Student: The target is an XRE family transcriptional regulator from Parafrankia sp. EUN1f, possibly just one domain of it: MMAVMASTTVRVDGTEIRRRRIWLRYPQREMAAKIGMDQGYLSRLECGRRDRVSVQMLARIEAHLGRLDEPASTPRPSIPVESS

The starting binder is an antibody Fv, numbered sequentially along each chain: VH: QVQLPESGPRLVKPSETLSLTCSVSGESITGSYTSWTWIRQHPGKGLEWIGNILYGVGALYSPSLKTRLTISIDTSKNQFYLRLNSATAADTAVYYCARLKIKITSSGDGIFALEVWGQGTTVTVSS VL: DIVMTQSPLSLPVTPGEPASISCRSSQSLLSSNGNTYLDWYLQKPGQSPQLLIYLVSNRFSGVPDRFSGSGSGTYFTLKISRVEAEDVGVYYCMQTLQIPWTFGQGTKVEIK

Backbone model:
Amino acid sequence: MMAVMASTTVRVDGTEIRRRRIWLRYPQREMAAKIGMDQGYLSRLECGRRDRVSVQMLARIEAHLGRLDEPASTPRPSIPVESS
Amino acid sequence: QVQLPESGPRLVKPSETLSLTCSVSGESITGSYTSWTWIRQHPGKGLEWIGNILYGVGALYSPSLKTRLTISIDTSKNQFYLRLNSATAADTAVYYCARLKIKITSSGDGIFALEVWGQGTTVTVSS
Amino acid sequence: DIVMTQSPLSLPVTPGEPASISCRSSQSLLSSNGNTYLDWYLQKPGQSPQLLIYLVSNRFSGVPDRFSGSGSGTYFTLKISRVEAEDVGVYYCMQTLQIPWTFGQGTKVEIK
Repeated sequence: MMAVMASTTVRVDGTEIRRRRIWLRYPQREMAAKIGMDQGYLSRLECGRRDRVSVQMLARIEAHLGRLDEPASTPRPSIPVESS
Repeated sequence: QVQLPESGPRLVKPSETLSLTCSVSGESITGSYTSWTWIRQHPGKGLEWIGNILYGVGALYSPSLKTRLTISIDTSKNQFYLRLNSATAADTAVYYCARLKIKITSSGDGIFALEVWGQGTTVTVSS
Repeated sequence: DIVMTQSPLSLPVTPGEPASISCRSSQSLLSSNGNTYLDWYLQKPGQSPQLLIYLVSNRFSGVPDRFSGSGSGTYFTLKISRVEAEDVGVYYCMQTLQIPWTFGQGTKVEIK
């Protein structure tokens, strides 16, 4: 029998999600809708009350906000930002 | 208090790179909700936003300048920079750096205000 | 681009009298979050610009209460209830709703 596979989740820095979303002028309600996340959950992520998302959800977040820093190392972050 | 002196060459030849430095004192350039901005004012004209950078996130550029424009940070010197390639006479202006404060609303959205400005530095692009 | 148009472009004033400056945007500055992203700056002679008012009507710290802002949508007004000699300079409205961020042309306020 296949082992029960737990959803793979990753820890994310919600403060960085908030900073980038605000920087890109992305209204919280609109971003939540576009990535398919409950806005209340996005709000709790951004304020630090939650800190995990599925790997699939991380990919959607990064499609809108650019690549987030990985937990193992924190070099000087650099994320491409669209002009306009 | 926070001070933002601009420095760099006052005369730039056409086709060369316009490079300016803003030295930030009184505050760390790495603040979570404080971004660093370049604004210019052409002789006899109003103000033009060039772009701004938020440490750890990236930069936003005016679309009319973006192909020639780089804004960057050096945290060890607490400075940020403007680099504008392929200068022309149209780039002659007074250049200001400014501190953009980002305030969080109750809806989780940001308000951007240019609360502190440098004294400005005049750059002339001429042969 | 959002075009910001100020009126008048030149405003001679008598000290002690009120003054009013208007700013029109080519599209609404109201965000879906309920905020209206319109700011006012003053550039005194020989100085850098300084923030006066943010989000239409909020006075920045240290700005005298003779300055007030109002408006909505695409039309905004800055009022000075009693002009003082130190209020001379060029006033700019600015929108920060969308990139590129844009300023009005400026209104030069000077003593008659």

How does it sit?

Tutor: Every structure and binding effect here is computed, not measured. The Fv lies against a helix and the following loop. The target's Trp23 is surrounded by heavy-chain Ser35, Asn52, Leu54, Val57, Leu60, Ile102 and Phe112. Heavy-chain CDR-H1 and CDR-H2 meet the target's Arg19, CDR-H3 reaches its Arg21 and Ile22, and the light chain contacts its Arg25 and Glu30. Each round is compared with the parent, the best design so far.

Student: What does heavy-chain Asp109 to Ser do in CDR-H3?

Tutor: Predicted affinity decreases. Asp109 forms a salt bridge with the target's Arg21 and a hydrogen bond to its Gln28 backbone. The variant has no reliable pose, but short, neutral serine cannot supply that charge pairing, a likely cost.

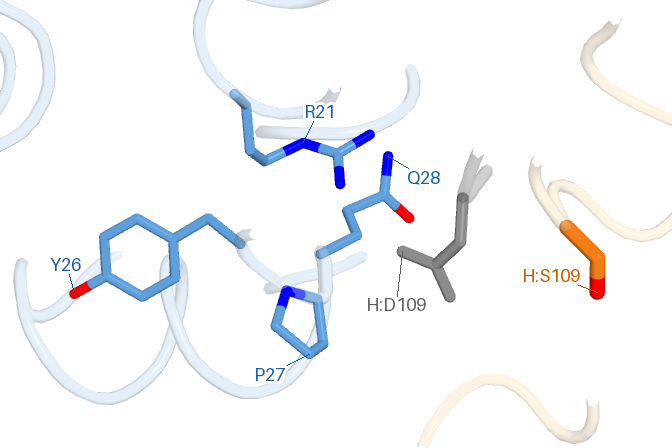
Heavy-chain Asp109 to Ser, overlaid on the parent's pose near the target's Arg21 and Gln28, with the old side chain gray, the new orange and target residues blue. Each close-up shows one of several predicted models, with close polar atoms joined by dashes; some don't hold up in repeat predictions, and the text doesn't count them.

Student: And light-chain Thr96 to Val, in CDR-L3?

Tutor: Predicted affinity is essentially unchanged, so the parent stays. Thr96 makes a backbone hydrogen bond with the target's Arg25, whereas similarly sized valine only grazes it. That bond appears dispensable.

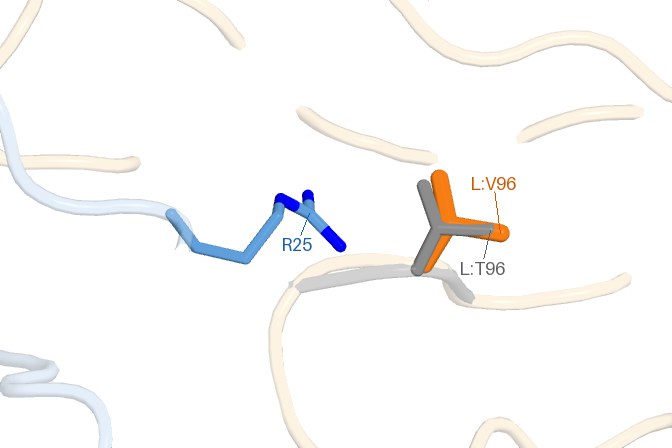
Light-chain Thr96 to Val beside the target's Arg25.

Student: What about heavy-chain Ser107 to Leu, in CDR-H3?

Tutor: It underperforms in silico. Ser107 only brushes the target's Gln28, and the variant cannot be placed with confidence. The contacts don't explain the loss.

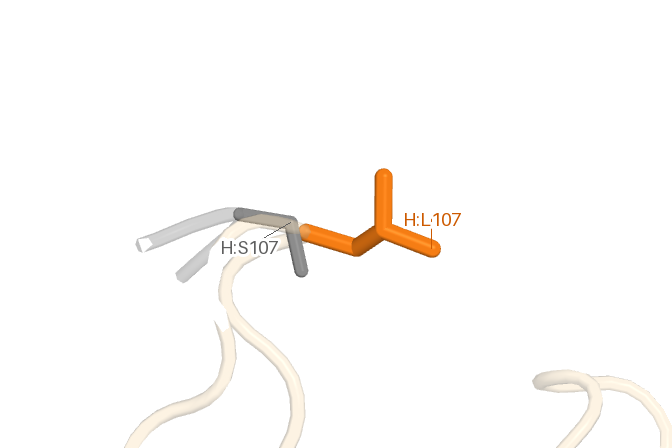
Heavy-chain Ser107 to Leu, with no target residue near enough to draw.

Student: Suppose heavy-chain Leu60 to Tyr comes together with heavy-chain Phe112 to Leu?

Tutor: Predicted affinity decreases sharply. Both original residues rest against the target's Trp23, and Phe112 also meets its Ile22 and Arg25. Reshaping both may spoil the fit, but the pose is uncertain and this round cannot apportion blame.

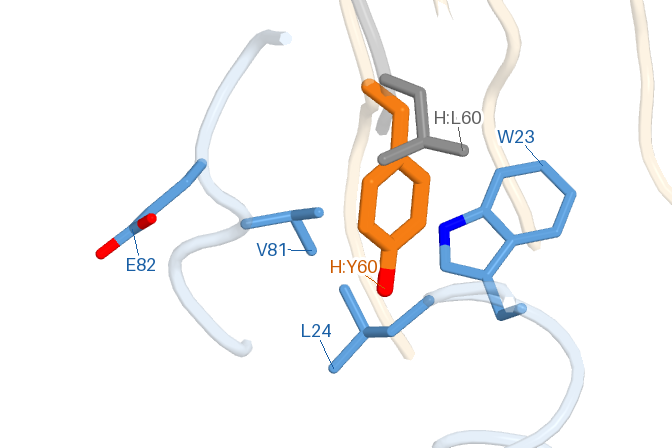
Heavy-chain Leu60 to Tyr, overlaid on the parent's pose near the target's Trp23 and Leu24.

Student: How does heavy-chain Gly110 to Leu fare?

Tutor: It underperforms in silico, leaving the starting design as parent. Gly110 sits in CDR-H3, just grazing the target's Ile22. No dependable pose emerges; perhaps the loop needs glycine's flexibility or lacks room for a side chain.

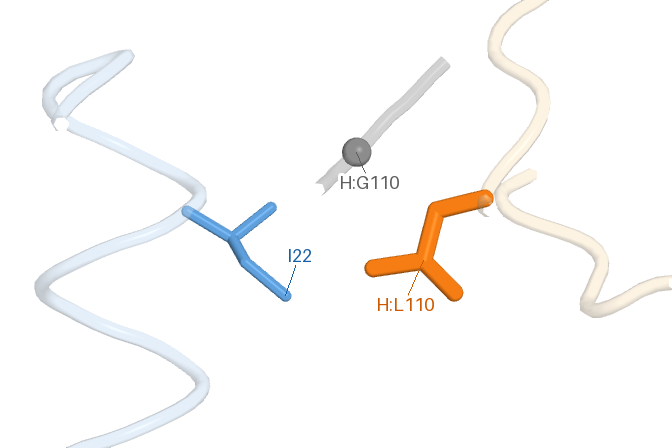
Heavy-chain Gly110 to Leu, overlaid on the parent's pose beside the target's Ile22.

Student: What happens with heavy-chain Leu60 to Gln, in CDR-H2?

Tutor: Predicted affinity increases greatly, and this becomes the parent. Like leucine, glutamine lies against the target's Trp23, but it also hydrogen-bonds to that residue's backbone. Its amide probably satisfies a polar group that leucine cannot. The gain comes despite light-chain Thr96 losing its bond to the target's Arg25.

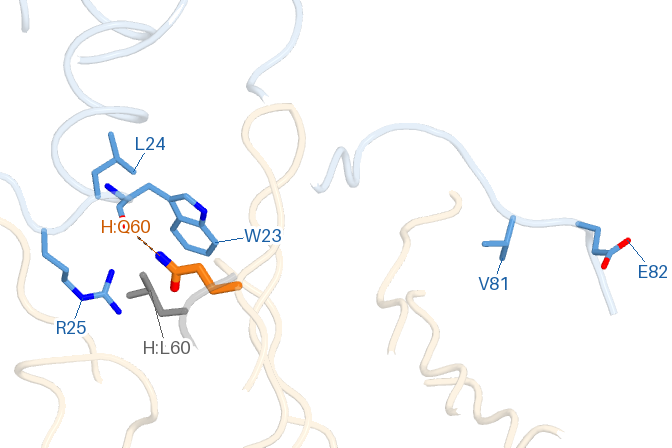
Heavy-chain Leu60 to Gln near the target's Trp23, Leu24 and Arg25.

Student: And heavy-chain Ser107 to Ala?

Tutor: It ties with the parent in silico and is not kept. Both residues make only glancing contact with the target's Gln28 and Gln39. The hydroxyl seems unnecessary, and the earlier leucine result suggests that staying small matters more.

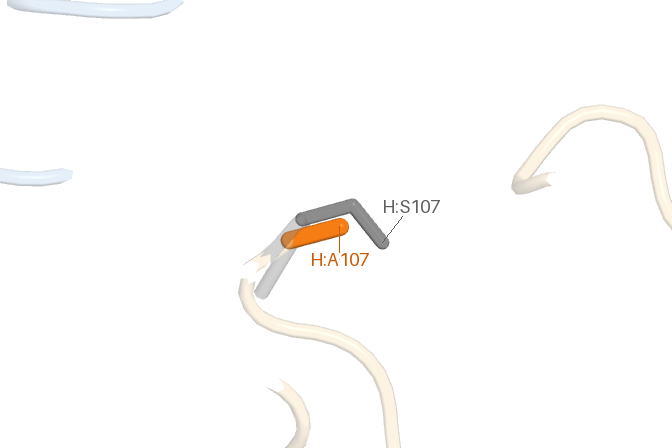
Heavy-chain Ser107 to Ala, with no target residue within drawing range.

Student: What about heavy-chain Tyr33 to Phe with light-chain Leu97 to Gln?

Tutor: The pair outperforms in silico, and both edits carry forward. In CDR-H1, Phe33 keeps tyrosine's packing against the target's Arg18 and Arg19 and adds Thr15. Light-chain position 97 skims the target's Arg25 either way. Heavy-chain Ile104 moves from the target's Ile22 to Arg18, while light-chain Thr96 regains its bond to Arg25 and light-chain Trp101 loses its packing there. The ring may sit better without its hydroxyl, but neither edit can be credited separately.

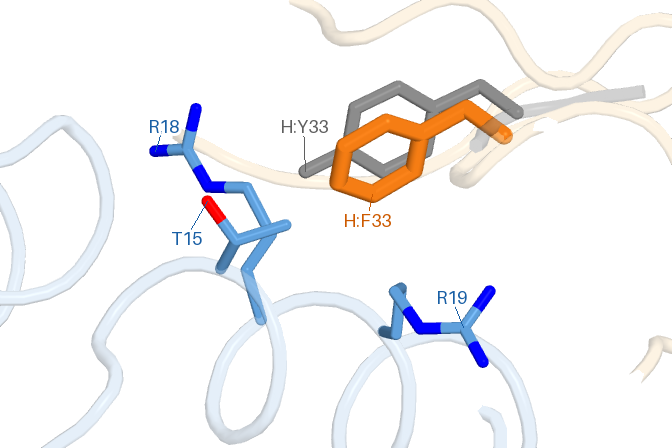
Heavy-chain Tyr33 to Phe beside the target's Thr15, Arg18 and Arg19.

Student: Next door, what does heavy-chain Ser32 to Arg do?

Tutor: Predicted affinity decreases steeply, so serine stays. Arginine gains salt bridges to the target's Asp13 and Glu16 and packs against Thr15 and Arg19, but brings its positive charge close to Arg19. Serine's backbone hydrogen bond with Arg19 disappears, as does heavy-chain Val57's packing there. Those losses may outweigh the new bridges.

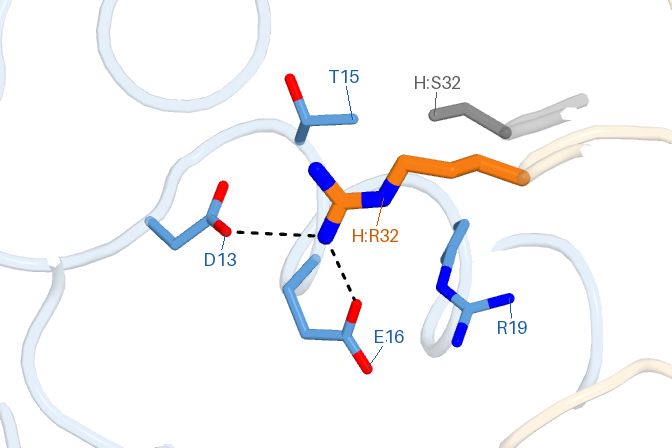
Heavy-chain Ser32 to Arg among the target's Asp13, Thr15, Glu16 and Arg19.

Student: And light-chain Thr96 to Trp?

Tutor: It underperforms badly in silico, with no trustworthy pose. Threonine has its backbone bond to the target's Arg25, but valine is tolerated without it, so the indole's bulk is the likelier problem.

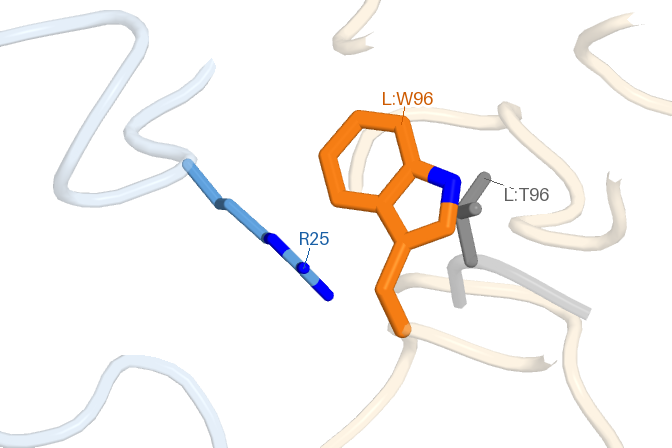
Light-chain Thr96 to Trp near the target's Arg25.

Student: How about heavy-chain Ser35 to Ile, in CDR-H1?

Tutor: Predicted affinity increases, giving a new parent. Both residues contact the target's Trp23, but isoleucine offers the ring a larger nonpolar surface. The pose also shifts, and heavy-chain Ile102 gains packing against the target's Ile22. Either could contribute.

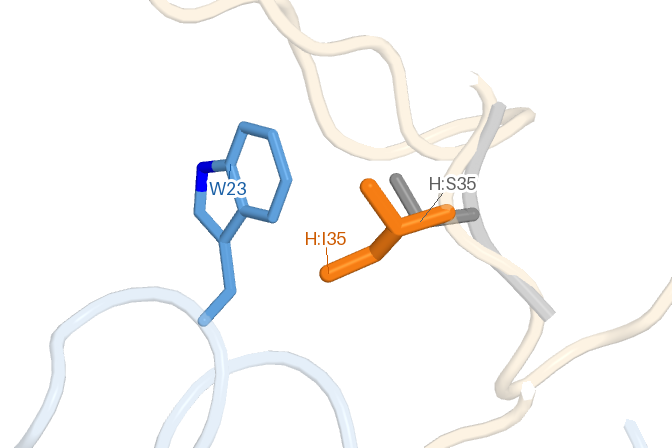
Heavy-chain Ser35 to Ile beside the target's Trp23.

Student: What does heavy-chain Ser32 to Arg do on this parent?

Tutor: Predicted affinity holds about level, and the edit is dropped. Arginine again bridges to the target's Asp13 and Glu16, packs against Thr15 and Arg19, and sits near Arg19's like charge. Now, however, the backbone bond with Arg19 survives, as does heavy-chain Val57's packing. That may explain the milder outcome: an edit's effect depends on its surroundings.

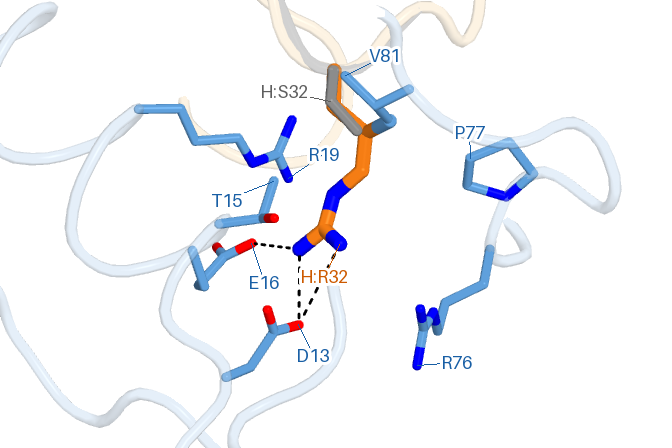
Heavy-chain Ser32 to Arg on the Ile35 parent, near the target's Asp13, Thr15, Glu16 and Arg19.

Student: And heavy-chain Ser32 to Asn?

Tutor: It matches the parent in silico, so serine remains. Asparagine keeps the backbone bond with the target's Arg19 and adds packing against Thr15 and Arg19. Preserving that bond seems to count for more than extra side-chain contact.

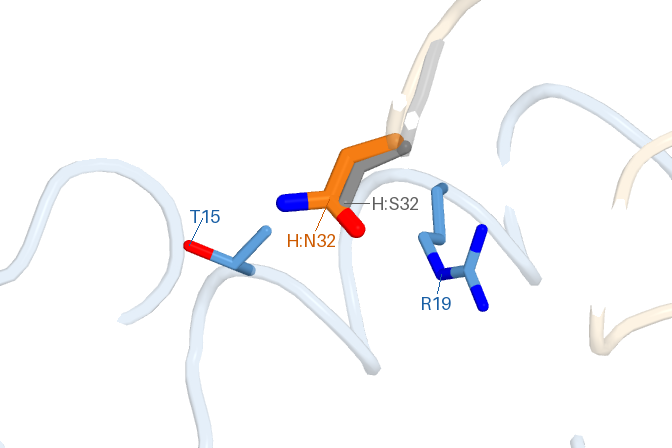
Heavy-chain Ser32 to Asn beside the target's Thr15 and Arg19.

Student: What comes of heavy-chain Gln60 to Tyr?

Tutor: A large decrease in predicted affinity. Glutamine both packs against the target's Trp23 and bonds to its backbone, and a rigid ring probably cannot copy that, though the variant's pose is unresolved. Tyr60 may therefore also have hurt the earlier double edit.

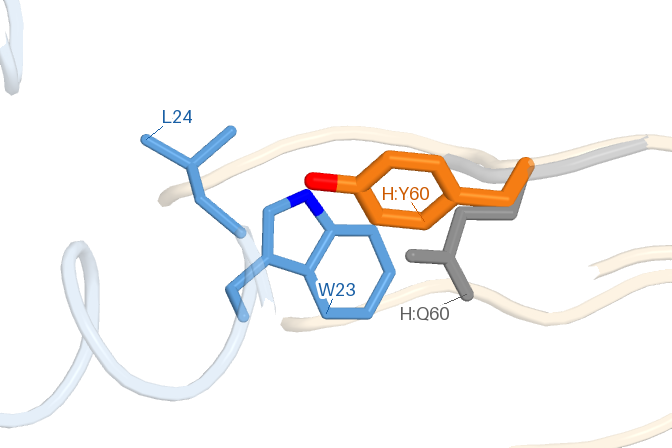
Heavy-chain Gln60 to Tyr, overlaid on the parent's pose near the target's Trp23 and Leu24.

Student: And heavy-chain Phe112 to Asp, in CDR-H3?

Tutor: It underperforms by a wide margin in silico. Phenylalanine's packing against the target's Ile22 and Arg25 gives way to a salt bridge with Arg25. Heavy-chain Ile104 picks up the target's Ile22 and light-chain Tyr37 its Arg25, while heavy-chain Asn52 loses its Trp23. Charge pairing apparently cannot replace the ring's nonpolar surface.

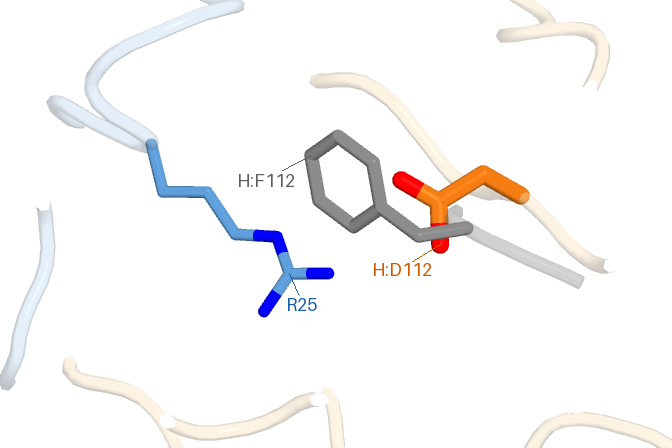
Heavy-chain Phe112 to Asp beside the target's Arg25.

Student: What about heavy-chain Phe112 to Tyr?

Tutor: Predicted affinity decreases, so phenylalanine stays. Tyrosine keeps the packing against the target's Ile22 and Arg25 and adds a hydrogen bond to the Ile22 backbone, which residue heavy-chain Ile104 also contacts. The contacts don't account for the loss, though burying a hydroxyl may cost more than its bond returns.

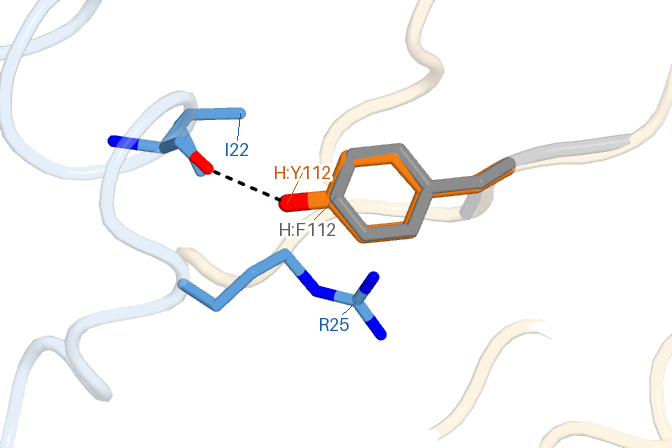
Heavy-chain Phe112 to Tyr near the target's Ile22 and Arg25.

Student: And heavy-chain Gly58 to Tyr, in CDR-H2?

Tutor: It underperforms heavily in silico and is discarded. Glycine hardly meets the target's Trp23, whereas tyrosine makes a backbone hydrogen bond with it and packs against it and the target's Ser73, Thr74 and Pro75. But the pose shifts, and heavy-chain Val57 loses the target's Arg19. The added bulk plausibly displaces a better arrangement.

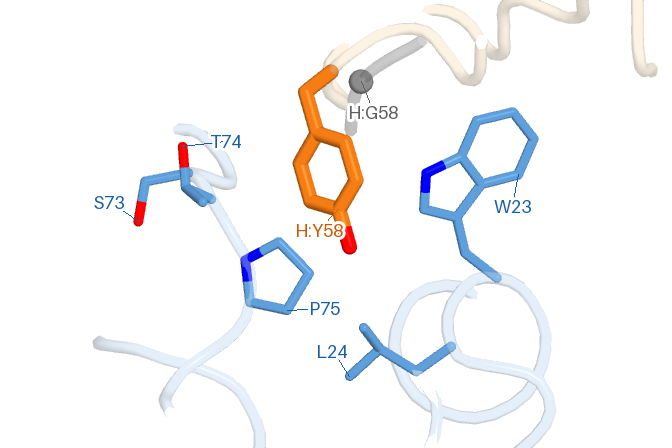
Heavy-chain Gly58 to Tyr among the target's Trp23, Ser73, Thr74 and Pro75.

Student: Which design is best overall?

Tutor: The one carrying heavy-chain Tyr33 to Phe, Ser35 to Ile and Leu60 to Gln, plus light-chain Leu97 to Gln. It far outperforms the start in silico, with a confidently predicted interface: VH: QVQLPESGPRLVKPSETLSLTCSVSGESITGSFTIWTWIRQHPGKGLEWIGNILYGVGAQYSPSLKTRLTISIDTSKNQFYLRLNSATAADTAVYYCARLKIKITSSGDGIFALEVWGQGTTVTVSS VL: DIVMTQSPLSLPVTPGEPASISCRSSQSLLSSNGNTYLDWYLQKPGQSPQLLIYLVSNRFSGVPDRFSGSGSGTYFTLKISRVEAEDVGVYYCMQTQQIPWTFGQGTKVEIK

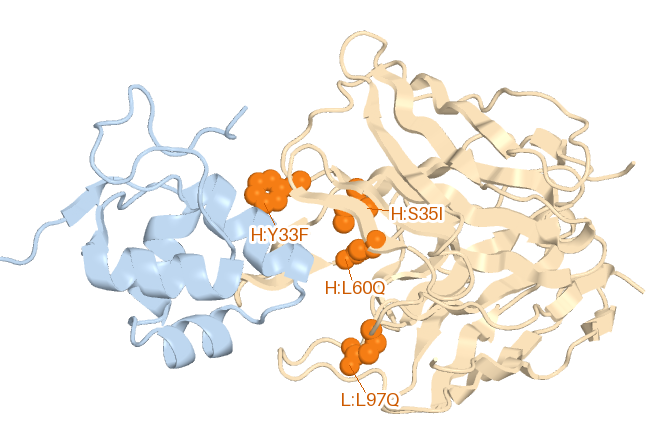
The final complex, with the target pale blue, the binder pale orange and side chains that differ from the start as orange spheres.

Student: So what does this target want from a binder?

Tutor: The predictions favor a close fit around its Trp23, with nonpolar isoleucine at heavy-chain 35 and glutamine at heavy-chain 60 to reach the backbone, alongside heavy-chain Asn52, Leu54 and Val57. They favor phenylalanine at heavy-chain 112 against the target's Ile22 and Arg25, and an acid at heavy-chain 109 for its Arg21. At the target's Arg19, they favor keeping the backbone bond from heavy-chain 32 and the packing from heavy-chain Val57. Heavy-chain Phe33 fits there too, though its benefit is inseparable from light-chain Gln97's.

They disfavor bulk at heavy-chain 58, 107 and 110 and light-chain 96, tyrosine at heavy-chain 60, and polar replacements at heavy-chain 112. Extra salt bridges or hydrogen bonds are not enough to raise predicted affinity, especially when existing contacts are given up for them.